User: A lone glutamine sits among mostly nonpolar residues at this site on an EthD family reductase from an unclassified Gordonia.

The target is: MTYRITVLYGHPADPAAFDAYYQGTHAPIALKIPDLQGVEIQRLDPDAEGNTPPFYQIATLSFASAEAMGAALATPEGQAALADVPNFADGGATVVTGTVVTAL

The starting nanobody is: QVQLVQSGGGLVQAGGSLRLSCAASVRFSSLLFNGWYRQAPGKQRELVADIFIGGVTVYADSGKGRFTISRDNAKNTVYLQMNRLKPEDTAVYYCHALDVSGNFKEAWGQGTQVTVSS

In silico complex, binder last:
């Protein structure tokens, strides 16, 4: 069953610098992770009252299984992607993982 | 900064067993993974075994079937049980983890020599 790792990035001090580094440096590194089935990057909108959302950006990486994710992240490419996060995520990074439950 | 303190290791005859321990300064819920790499003289560091968040285990082929990784959540300690050791298993073994609760920083243990004599 599809397994995902999701990284929730907190609001950076300089959003333009975050975006430039993510697009120009981090994403190319992350795309080298072996056996990725998908990558989705989501920028969060303010709520109906204009309040800042709790996170700035969400990255979701999909794998064929939890075992596939573990094997991919243990490679040098996976380790390099994880090690790069502190270079741009000054607002913090929260990680969750889980199995994709089949839709109704 | 996560600190990793290793114990175990030493000299053992081929066919013997050793158990390595790695105590972390944080709870396992703070770690994306915690496991072991090893480095033999003149070789690159290589994965031995890893345990990821959610309990997923990964084993390198070289130790598969002989090595077992486990954890004791109460002690924040990960163990590597190494059975049927071979001279090829001679290396420095390093505990490795990634903290994802704060700084998103990797940590390495100090290293533990394992020597397997023929």

How do they meet?

Expert: The nanobody's three binding loops, CDR1 to CDR3, rest against target helices and strands. Structures and binding changes here are all computed, not measured. Substitutions are always in the nanobody, numbered sequentially rather than by an antibody scheme.

User: What about isoleucine 53 to phenylalanine, serine 101 to glycine and phenylalanine 104 to leucine?

Expert: Together they are predicted to weaken binding greatly. Ile53 originally touches target Thr97, Ser101 has no stable partner, and Phe104 covers target Leu82, Val85, Pro86, Ala93 and Val95. Leucine may underfill that patch, but no reliable pose emerges and no single substitution can be blamed.

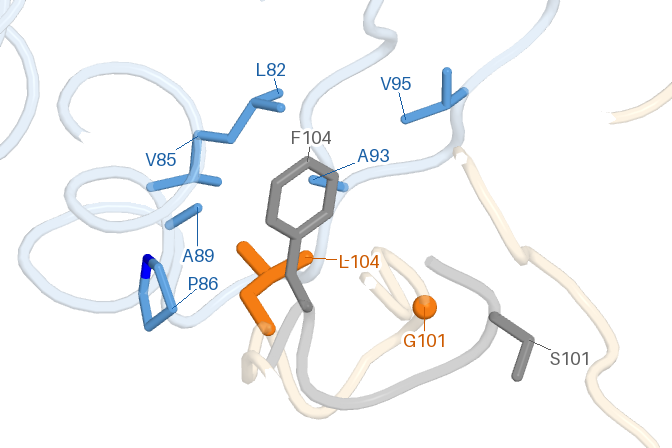
Phenylalanine 104 to leucine and serine 101 to glycine on the earlier pose near target Leu82 and Val95, with old side chains gray, new ones orange and target residues blue. The close-ups each come from a single predicted structure, whose polar contacts are dashed; some don't hold up in repeat predictions, and the text doesn't count them.

User: And valine 100 to threonine, in CDR3?

Expert: This is predicted to strengthen binding, and becomes the working design. Both side chains touch target Val95, so contacts leave the gain unexplained. Threonine keeps valine's branched shape while adding a hydroxyl.

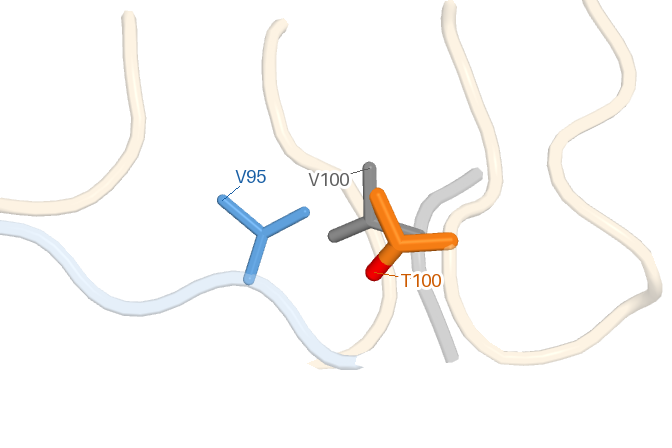
Valine 100 to threonine beside target Val95.

User: Phenylalanine 52 to methionine, leucine 98 to isoleucine and phenylalanine 104 to tyrosine?

Expert: Predicted binding weakens sharply. Phe52 lies against target Gly70, Leu73 and Ala74, while Leu98 and Phe104 share target Leu82. Reshaping all three may spoil that nonpolar fit, though the new placement is uncertain.

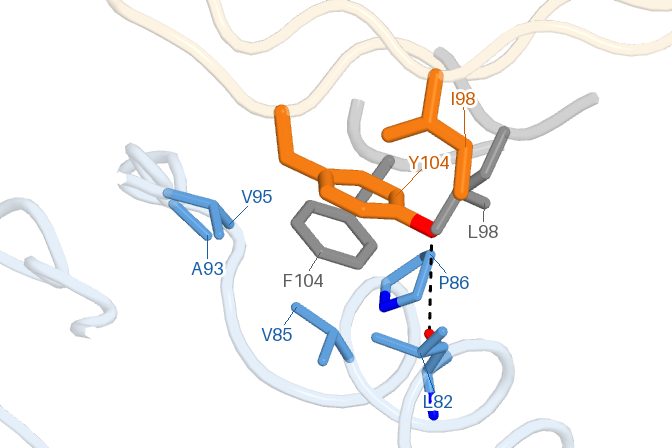
Phenylalanine 104 to tyrosine and leucine 98 to isoleucine near target Leu82 and Val95.

User: Leucine 31 to isoleucine, phenylalanine 33 to tyrosine and phenylalanine 52 to tyrosine?

Expert: These are predicted to strengthen binding greatly, and all three enter the working design. Tyr52 keeps the ring's contacts and adds a hydrogen bond to target Gln79. Residue 33 moves from Gln79 to target Leu82, while residue 31 still has no regular partner.

The pose also shifts: the nanobody's Leu32 gains target Leu73 and Val95, and Ile53 gains target Tyr3, while Val56 and Val58 lose target Ala66 and Gly70, respectively. This design alone cannot divide the credit.

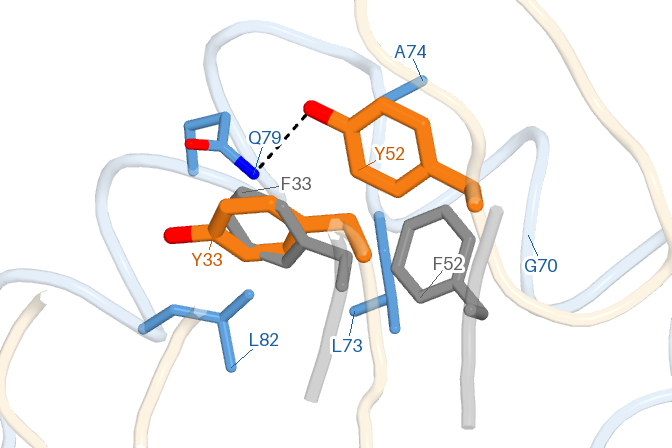
Phenylalanines 52 and 33 to tyrosine near target Leu73, Gln79 and Leu82.

User: Leucine 32 to valine, tyrosine 52 to phenylalanine and glycine 54 to aspartate?

Expert: The combination is predicted to weaken binding severely, with no dependable pose. Valine shortens a side chain reaching target Ile5, Leu73, Leu82 and Val95. Phenylalanine cannot hydrogen-bond to target Gln79, and aspartate brings negative charge near target Glu67. Any could contribute.

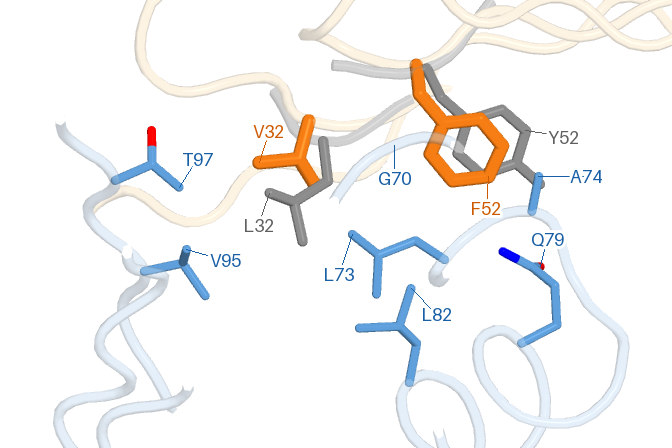
Tyrosine 52 to phenylalanine and leucine 32 to valine on the earlier pose, near target Leu73, Gln79 and Val95.

User: What does glycine 102 to histidine do?

Expert: It is predicted to weaken binding greatly. Gly102 forms a backbone-to-backbone hydrogen bond with target Ala93, whereas histidine holds no lasting contact. The nanobody also loses Thr100's backbone bond to target Val95, Leu32's contact with Val95 and Lys105's with target Pro86. Glycine's flexibility probably lets CDR3 lie along this strand.

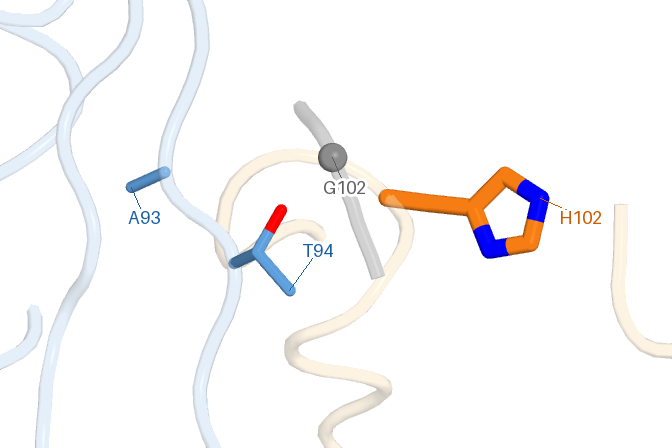
Glycine 102 to histidine near target Ala93 and Thr94.

User: Tyrosine 33 to glutamate, in CDR1?

Expert: A large loss of binding is predicted. The ring rests on target Leu82, and with glutamate the complex cannot be modelled reliably. A charge probably suits that greasy surface poorly.

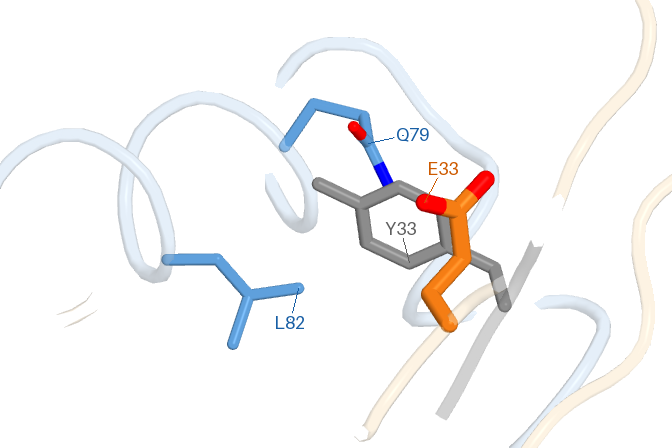
Tyrosine 33 to glutamate near target Gln79 and Leu82.

User: Isoleucine 53 to threonine, in CDR2?

Expert: That is expected to weaken binding greatly, leaving the pose unresolved. Ile53 fits against target Tyr3, Met69 and Thr97, a space the smaller, more polar threonine likely fills poorly.

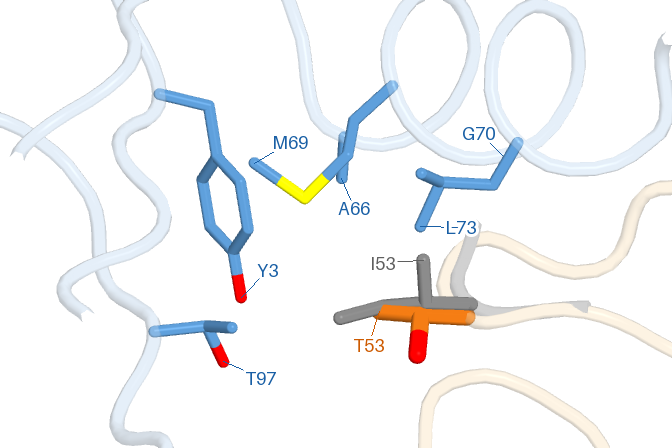
Isoleucine 53 to threonine on the earlier pose, near target Tyr3, Met69 and Thr97.

User: Glycine 54 to glutamine?

Expert: Binding is predicted to weaken steeply, and no clear arrangement emerges. Gly54 only grazes target Ala66 and Glu67. A side chain may crowd the helix, or the loop may need a bend that favors glycine.

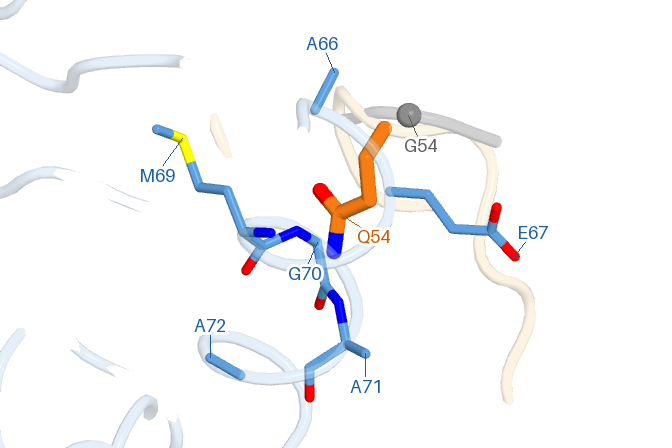
Glycine 54 to glutamine on the earlier pose, near target Ala66, Glu67 and Gly70.

User: Asparagine 103 to serine?

Expert: Serine is predicted to strengthen binding and joins the working design. Either residue merely brushes target Pro86, so the contacts offer no explanation.

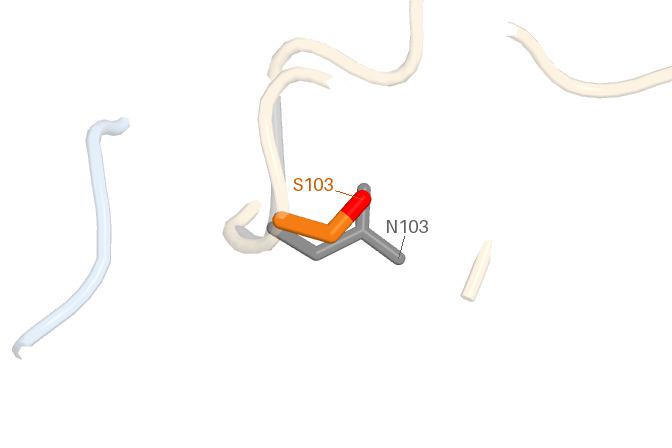
Asparagine 103 to serine, with no target residue near enough to draw.

User: Tyrosine 52 to phenylalanine, by itself?

Expert: Alone, it is predicted to weaken binding greatly, with no trustworthy pose. Only the hydroxyl is removed, which suggests that its hydrogen bond to target Gln79 helps anchor the working design.

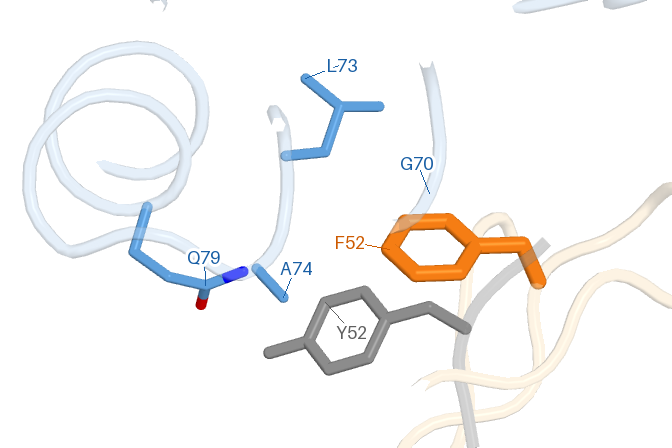
Tyrosine 52 to phenylalanine near target Leu73 and Gln79.

User: And tyrosine 52 to glutamine?

Expert: This too is predicted to weaken binding sharply, and the placement is uncertain. Glutamine can hydrogen-bond, but probably lacks the reach and flat face needed to span target Gly70, Leu73, Ala74 and Gln79.

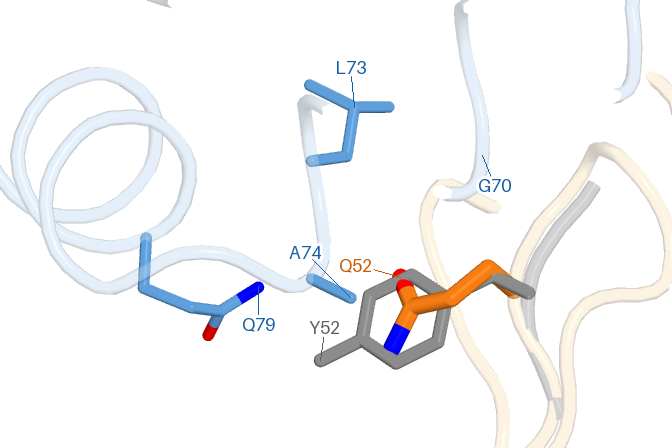
Tyrosine 52 to glutamine on the earlier pose, near target Gly70, Leu73 and Gln79.

User: Serine 30 to isoleucine?

Expert: Predicted binding is essentially unchanged, so the working design keeps serine. Ser30 touches target Val95 and hydrogen-bonds to target Thr97, including its backbone, while isoleucine makes no consistent contact. Those bonds apparently add little, perhaps because water can replace them.

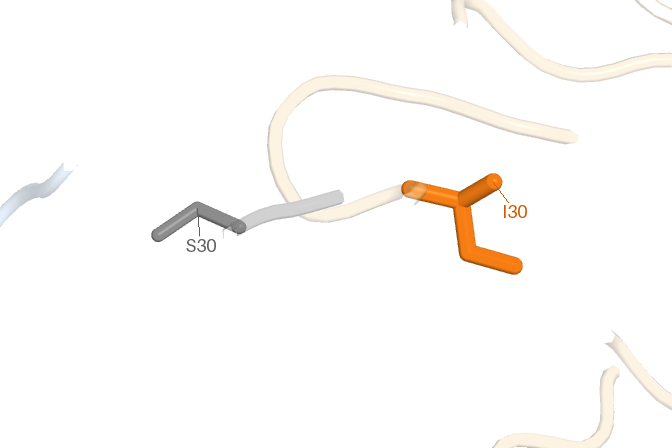
Serine 30 to isoleucine, with the old nanobody overlaid on the new pose and no target residue near enough to draw.

User: Isoleucine 53 to methionine?

Expert: The substitution is predicted to weaken binding greatly. Methionine keeps target Thr97 but trades Tyr3 and Met69 for Val96, and the pose shifts. The nanobody's Tyr33 gains a hydrogen bond to target Gln79, but Ser30 loses one to Thr97, Leu32 leaves target Leu73, and Tyr52 leaves target Ala74. Shape seems to matter here alongside hydrophobicity.

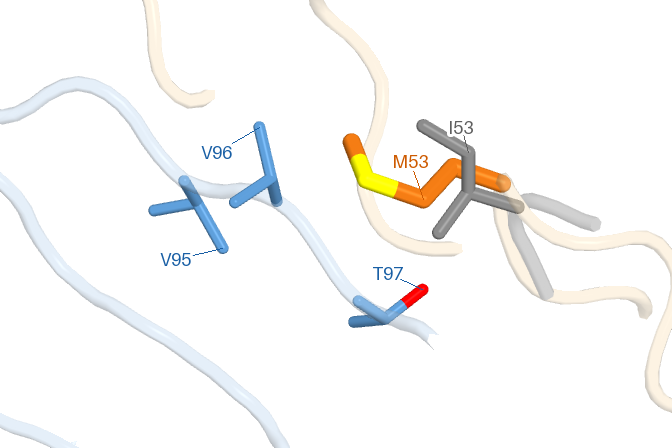
Isoleucine 53 to methionine near target Val96 and Thr97, with the old nanobody overlaid on the new pose.

User: Serine 30 to asparagine, leucine 98 to arginine and serine 103 to arginine?

Expert: They are predicted to weaken binding severely, without a settled pose. Ser30 borders target Thr97 and Ser103 skims target Pro86. Replacing Leu98 with a charge against target Leu82 is a plausible cause, though it is not isolated.

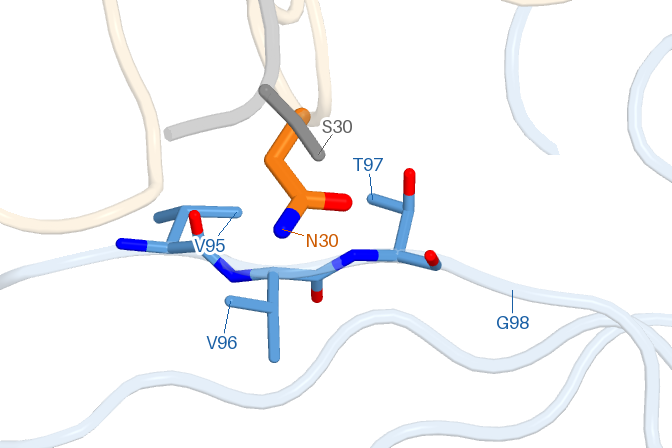
Serine 30 to asparagine on the earlier pose, near target Val95 and Thr97.

User: Serine 30 to tyrosine, tyrosine 33 to valine and tyrosine 52 to lysine?

Expert: Much weaker binding is predicted, with no convincing pose. Bulk arrives beside target Thr97, and the rings on target Leu82 and Leu73 both disappear. Losing Tyr52 may suffice, given its single substitutions.

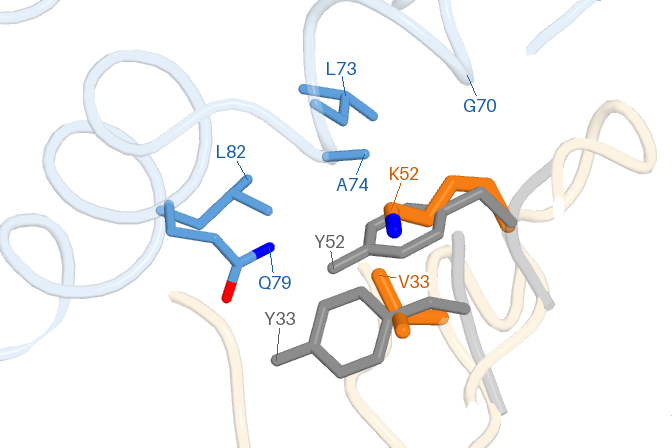
Tyrosine 52 to lysine and tyrosine 33 to valine on the earlier pose, near target Leu73, Gln79 and Leu82.

User: Serine 30 to isoleucine, valine 56 to lysine and threonine 100 to serine?

Expert: This set is predicted to weaken binding greatly, leaving the arrangement in doubt. Ile30 is tolerated alone, which points toward the others. Lysine may fit poorly where Val56 meets target Glu67, Gly70 and Ala71, despite the opposite charge, and serine lacks threonine's methyl beside target Val95.

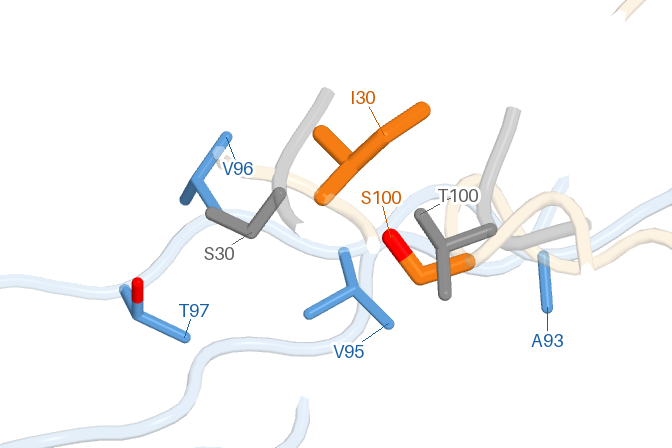
Threonine 100 to serine and serine 30 to isoleucine on the earlier pose, near target Val95 and Thr97.

User: Tyrosine 52 to aspartate?

Expert: Aspartate is predicted to weaken binding drastically, and no firm pose results. Short and charged, it likely neither covers target Gly70, Leu73 and Ala74 nor reaches Gln79.

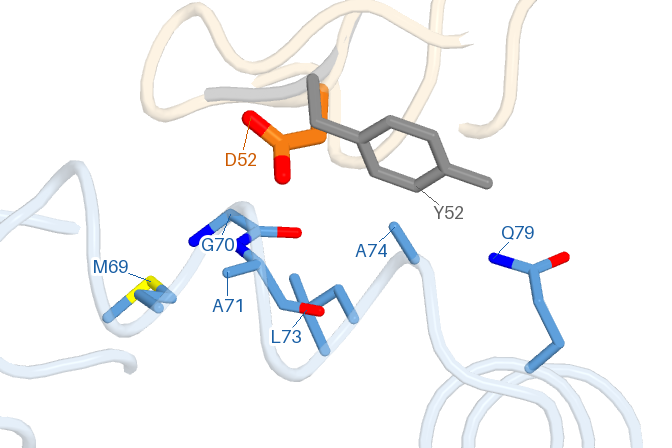
Tyrosine 52 to aspartate on the earlier pose, near target Gly70, Leu73 and Gln79.

User: Which design is best overall?

Expert: The one carrying Ile31, Tyr33, Tyr52, Thr100 and Ser103. It is predicted to bind far more strongly than the start, with a confidently modelled interface.

Its sequence is: QVQLVQSGGGLVQAGGSLRLSCAASVRFSSILYNGWYRQAPGKQRELVADIYIGGVTVYADSGKGRFTISRDNAKNTVYLQMNRLKPEDTAVYYCHALDTSGSFKEAWGQGTQVTVSS

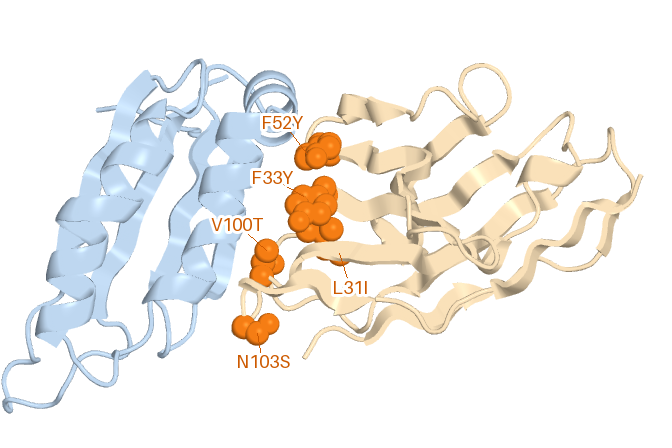
The final complex, target pale blue and nanobody pale orange, with side chains differing from the start as orange spheres.

User: What does this target want from a binder?

Expert: The predictions favor close nonpolar packing with a few well-placed hydrogen bonds. In CDR2, that means tyrosine at 52, covering the target helix and bonding to Gln79, branched isoleucine at 53 against target Tyr3, Met69 and Thr97, and glycine at 54. In CDR3, Thr100 and Gly102 pair their backbones with target Val95 and Ala93, and serine is preferred to asparagine at 103.

The nanobody's Tyr33, Leu98 and Phe104 gather around target Leu82, with Leu32 and Val56 extending the nonpolar contact, though of these only position 33 is changed alone. Position 30 accepts serine or isoleucine. The predictions argue against a negative charge at 33 or 52, bulk at 54 or 102, a smaller or unbranched side chain at 53, and losing either the ring or the hydroxyl of Tyr52.